# Substitutions in a minibinder against a Holdemanella GGDEF domain-containing protein

The target was a GGDEF domain-containing protein from Holdemanella.

Target sequence: MHKIAITLMNILKKNRCKELHFVGVIYLDLNGLKEINDKMGHLAGDTLIISASYVLQEIFADNSYRIGGDEFVVIEQDVLESEFYSKYEMLLKRMKELEISVATGYIWKERCLNLSEILQAADQKMYEDKKRYYSIAQKDQRRR

Starting binder sequence: QKKMTPEEMGDFLQKVVDAGDEEALVNWRMFAKGMNLPQFKNVDEMSDKELLKESIEAAKKNPLFAKHLQEFIEAIKAQ

All structures, and every verdict on whether a substitution helped or hurt binding, were computed rather than measured.

## Trial 1: M35L

M35L, in the binder's second helix, was predicted to be severely damaging. The methionine had rested against target Y54 and hydrogen-bonded to it through its own backbone. Leucine kept the packing but lost the bond, perhaps because its shorter, branched side chain seated the helix differently against the ring. The starting sequence remained the working design.

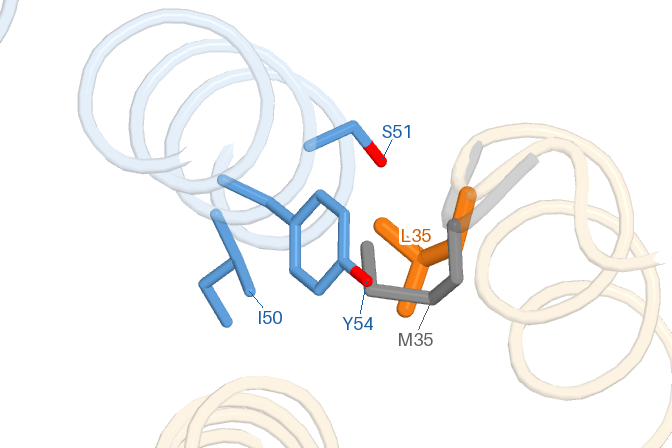
Binder substitution M35L, with the old side chain in gray, the new one in orange, and target I50, S51 and Y54 in blue. Only one of the repeated predictions is pictured each time, with dashes for its possible hydrogen bonds; the text counts only contacts that most of the models share.

## Trial 2: G34W

One residue earlier in that helix, G34W was also predicted to be highly damaging. The glycine had only grazed target S51, Y54, R94 and L98, and with tryptophan the binder could not be placed reliably. The helix may have passed too close to the target here to leave room for an indole ring.

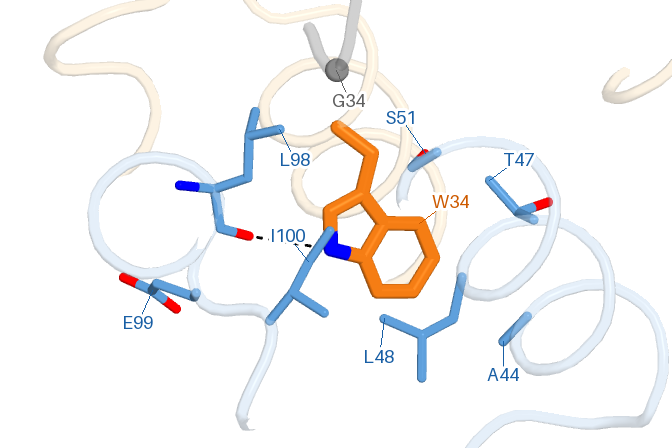
Binder substitution G34W among target residues including T47, S51, L98 and I100.

## Trial 3: N27D

The prediction for N27D, also in helix 2, was strongly damaging. The asparagine had lain against target L43 and A44, whereas the variant had no dependable binding orientation. Aspartate is nearly the same shape, so the likely cost was putting a negative charge against a nonpolar patch.

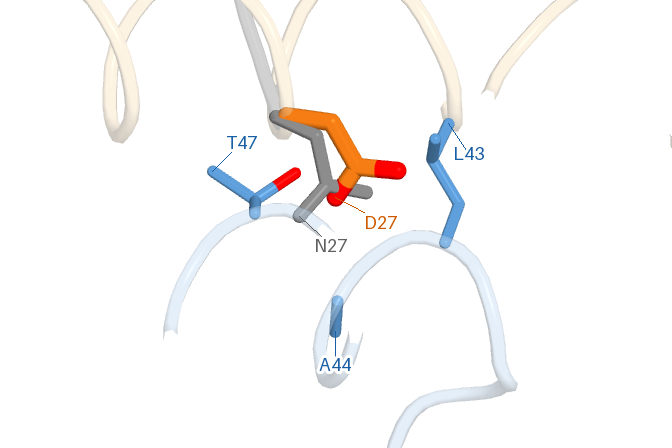
Binder substitution N27D, overlaid on the earlier design's pose, beside target L43, A44 and T47.

## Trial 4: A75K

In the binder's fourth helix, A75K was predicted to be very damaging. The alanine had sat against target D46. A lysine there might seem to offer a salt bridge, but no convincing complex emerged, possibly because the long side chain did not fit where a methyl group had.

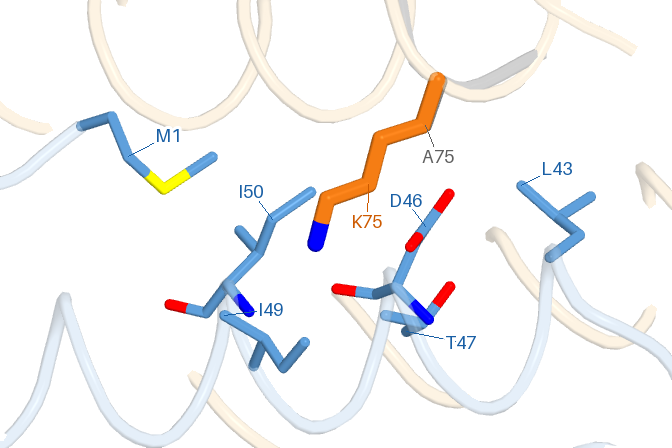
Binder substitution A75K, superimposed on the earlier design's pose, near target L43, D46, T47 and I50.

## Trial 5: M35W

Back in helix 2, M35W was predicted to do severe damage. The modelled complex was too uncertain to show what became of the methionine's packing and backbone hydrogen bond with target Y54. Taken with leucine, this suggested that the site needed methionine's slender, flexible chain, and that hydrophobicity alone was insufficient.

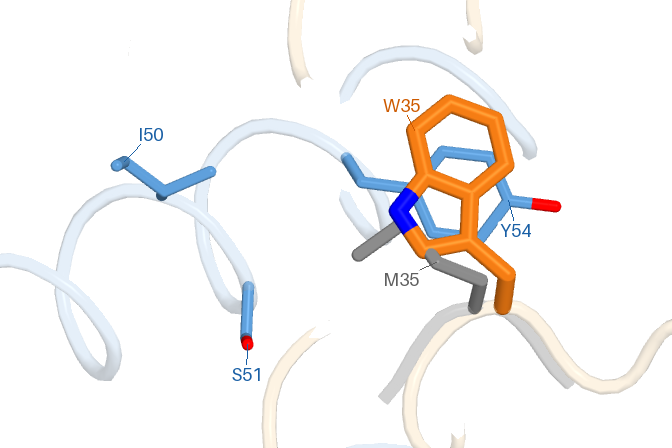
Binder substitution M35W with target I50, S51 and Y54.

## Trial 6: E71T

E71T, in helix 4, came out as heavily damaging in the prediction. Despite its charge, the glutamate had packed against target I50, and the threonine variant had no well-defined placement. Threonine may have lacked the reach of glutamate's methylene groups, and its β-branching is also less favorable in a helix.

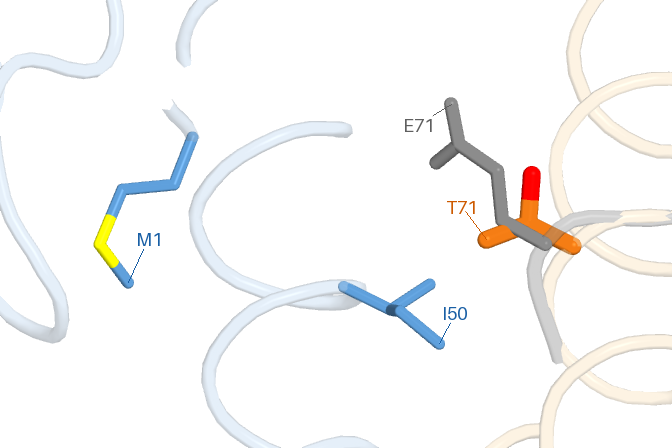
Binder substitution E71T next to target M1 and I50.

## Trial 7: A75S

The small substitution A75S was predicted to be strongly damaging. Serine preserved the alanine's contact with target D46 and added a hydrogen bond to it, so the contacts did not explain the result. One possibility was that the new bond failed to repay the cost of stripping water from the hydroxyl.

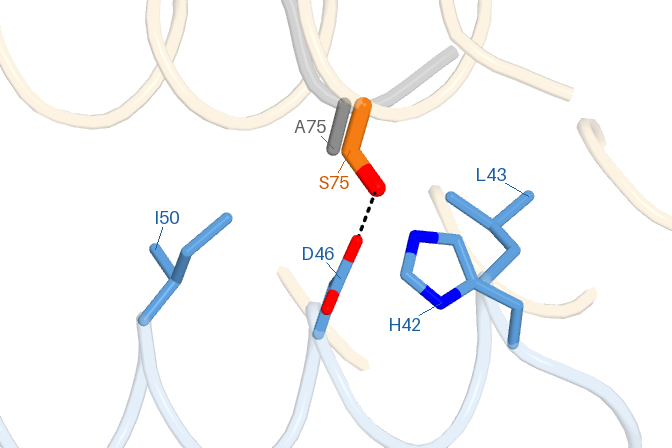
Binder substitution A75S with target H42, L43, D46 and I50.

## Trial 8: N27S

N27S was predicted to be damaging, though less so than aspartate at the same site. Serine still touched target L43 but no longer reached target A44. A neutral polar residue thus seemed easier to accommodate than a charged one, while the shorter side chain covered less of the patch than asparagine had.

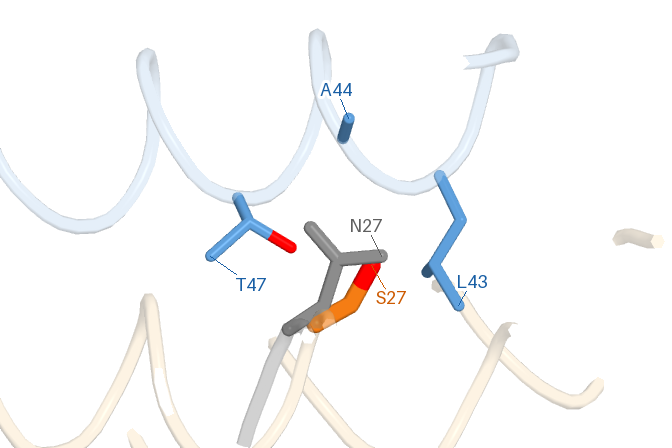
Binder substitution N27S facing target L43, A44 and T47.

## Trial 9: A75I

A large damaging effect was predicted for A75I. Where alanine had met only target D46, isoleucine also reached target L43 and I50, but the neighboring binder residue I76 lost its contact with target L43. The extra bulk may have shifted the end of helix 4, gaining local packing at the expense of the overall fit.

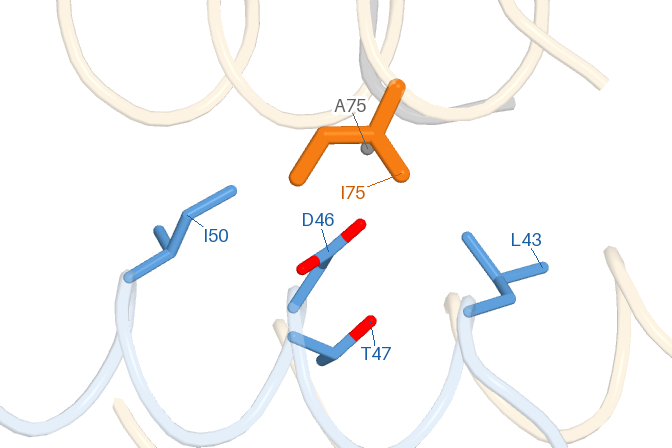
Binder substitution A75I among target L43, D46, T47 and I50.

## Trial 10: N27G

Removing a side chain with N27G was predicted to be severely damaging. Nothing was left to replace the asparagine against target L43 and A44, and the binder's position became uncertain. Glycine's backbone freedom may also have loosened helix 2.

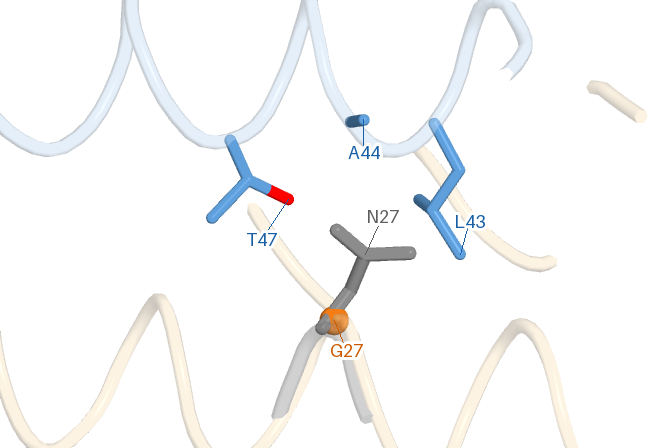
Binder substitution N27G alongside target L43, A44 and T47.

## Trial 11: N36Y

N36Y, in the loop after the binder's second helix, was predicted to be highly damaging. The asparagine had leaned on target R94. Tyrosine can stack against arginine, but no trustworthy arrangement of the complex was found. The ring may have been too large, or the loop may have relied on a backbone conformation that asparagine adopts more readily.

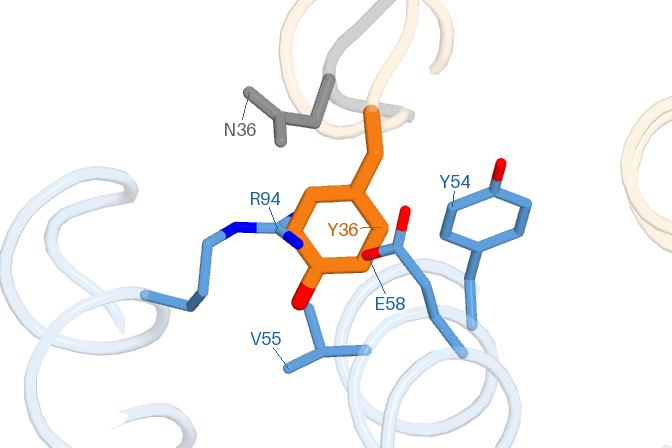
Binder substitution N36Y, placed on the earlier design's pose, with target Y54, V55, E58 and R94.

## Trial 12: K67I

In helix 4, K67I was predicted to be damaging. The lysine had hydrogen-bonded to target Q57, while isoleucine made no lasting contact with the target. Losing that polar link was the simplest explanation, since the new side chain was shorter and had no donor group. The working design was still the starting sequence.

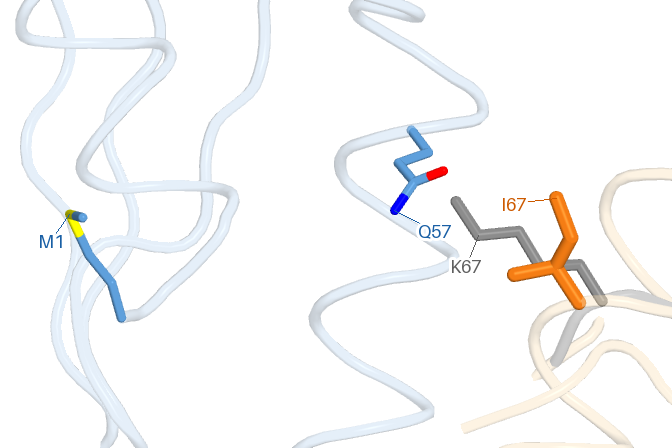
Binder substitution K67I near target M1 and Q57.

## Trial 13: H68Y

H68Y, at the next position in helix 4, was predicted to be advantageous and entered the working design. Histidine had nestled against target I50, S53 and Y54, with hydrogen bonds to S53 and the backbone of Y54. Tyrosine kept the same packing partners but bonded instead to the backbone of target S53 and to target Q57. The longer aromatic side chain probably filled the site better while bringing its hydroxyl within reach of different polar groups.

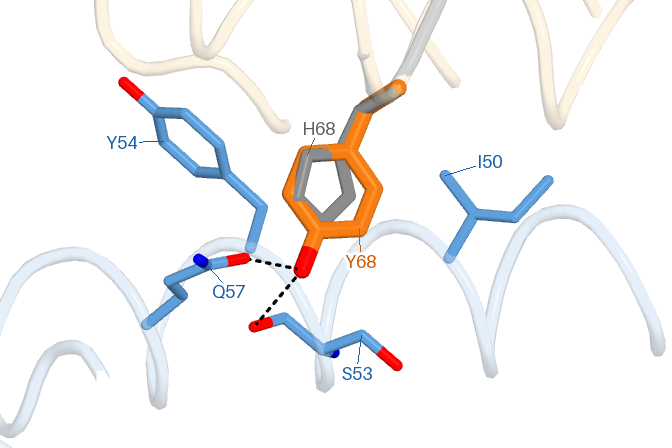
Binder substitution H68Y against target I50, S53, Y54 and Q57.

## Trial 14: Y68I

Relative to the new working design, Y68I was predicted to be very damaging, and tyrosine was retained. The variant could not be positioned on the target with any certainty. Isoleucine offered neither a flat ring for target I50, S53 and Y54 nor a hydroxyl for hydrogen bonding, and either loss could have mattered.

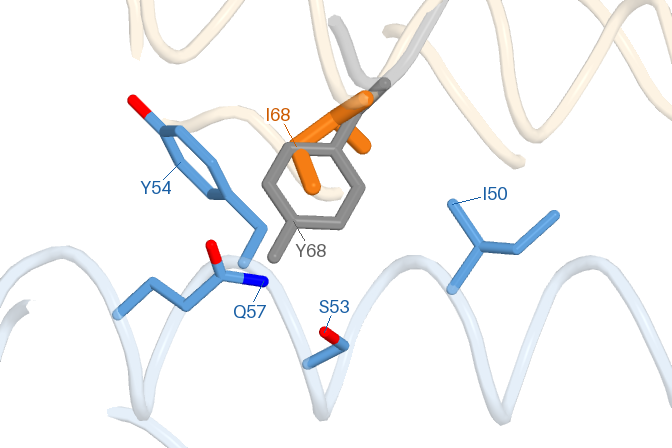
Binder substitution Y68I with target I50, S53, Y54 and Q57.

## Trial 15: M30R

The helix 2 substitution M30R was predicted to be advantageous, and it joined H68Y in the working design. Methionine had only brushed target T47 and S51. Arginine brushed those and target M40 and A44 as well, but such light contacts did not account for the gain. A long, charged side chain may simply have suited a partly solvated position better than a hydrophobic one.

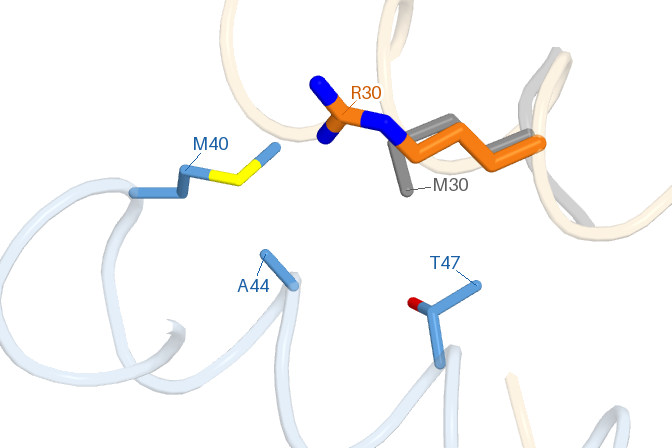
Binder substitution M30R beside target M40, A44 and T47.

## Trial 16: F72E

Severe damage was predicted for F72E in helix 4, and it was not kept. The phenylalanine had pressed against target L43, and with glutamate no reliable binding mode was found. The exchange presumably removed hydrophobic packing and left a carboxylate where it was poorly solvated.

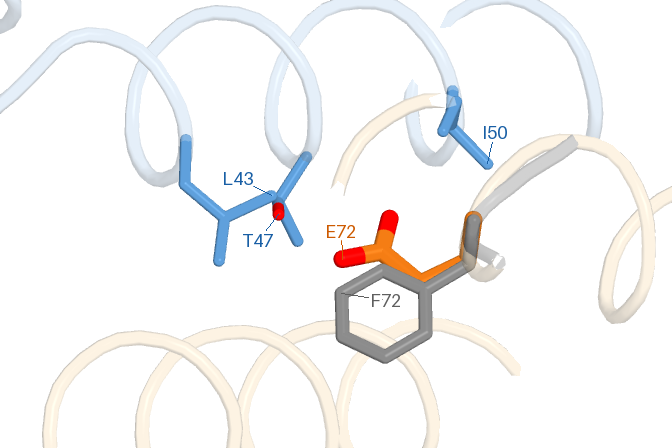
Binder substitution F72E, overlaid on the earlier design's pose, with target L43, T47 and I50.

## Trial 17: Y68L

Y68L was predicted to be strongly damaging, so tyrosine stayed again. In the working design it now packed against target I50, S53, Y54 and Q57 and hydrogen-bonded to Q57. Leucine held on to only I50 and Y54. As with isoleucine, an aliphatic side chain appeared unable to serve the polar side of this site.

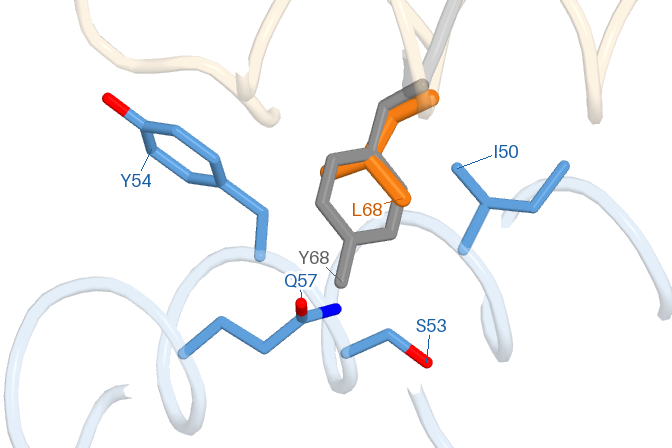
Binder substitution Y68L facing target I50, S53, Y54 and Q57.

## Trial 18: A75Y

A75Y was predicted to be heavily damaging and left the working design unchanged. Tyrosine kept the contact with target D46 and added target I50, but binder Y68 stopped packing against target Q57, and binder Q79 lost target L43. This echoed A75I, suggesting that bulk here disturbed the seating of helix 4 elsewhere along its length.

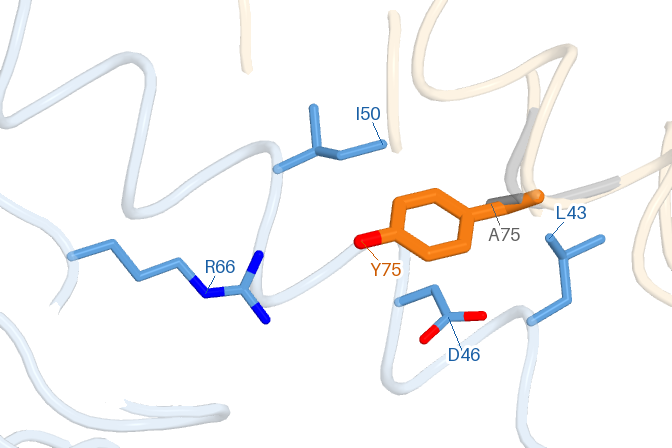
Binder substitution A75Y among target L43, D46, I50 and R66.

## The final design

The best design carried M30R/H68Y and was predicted to bind far better than the starting sequence, with a confidently modelled interface.

Final binder sequence: QKKMTPEEMGDFLQKVVDAGDEEALVNWRRFAKGMNLPQFKNVDEMSDKELLKESIEAAKKNPLFAKYLQEFIEAIKAQ

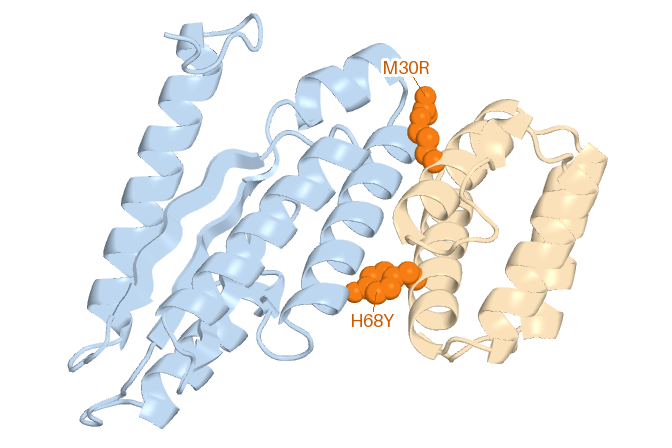
The whole final complex, with the target in pale blue, the binder in pale orange, and the M30R/H68Y side chains as orange spheres.

## What this target wants from a binder

The predictions favored a binder that laid helices 2 and 4 against the target's helical surface from L43 to Q57. At one end, target L43 was surrounded by binder E23, N27, F72, I76 and Q79. In the middle, target I50 met binder F31, Y68 and E71. Farther along, target Y54 met binder M35, L64 and Y68, and target Q57 made hydrogen bonds with binder K67 and Y68. Binder E23, F31, L64, I76 and Q79 were never varied, so their preferences remained untested.

On helix 4, the predictions favored tyrosine at 68, combining an aromatic face with a polar tip, together with a long hydrogen-bond donor at 67, glutamate over threonine at 71, and a hydrophobic ring at 72. Position 75 did best with small, nonpolar alanine, ahead of serine, lysine, isoleucine and tyrosine. On helix 2 and the following loop, they favored a neutral amide at 27, arginine at 30, glycine over tryptophan at 34, flexible methionine at 35, and asparagine over tyrosine at 36.

The changes to avoid, by these predictions, were negative charge at binder positions 27 and 72, a shorter side chain at 27, large rings at 34, 35, 36 and 75, and aliphatic replacements at 67 and 68. Extra contacts alone were a poor guide: at binder position 75, both an added hydrogen bond and broader packing came with much weaker predicted binding.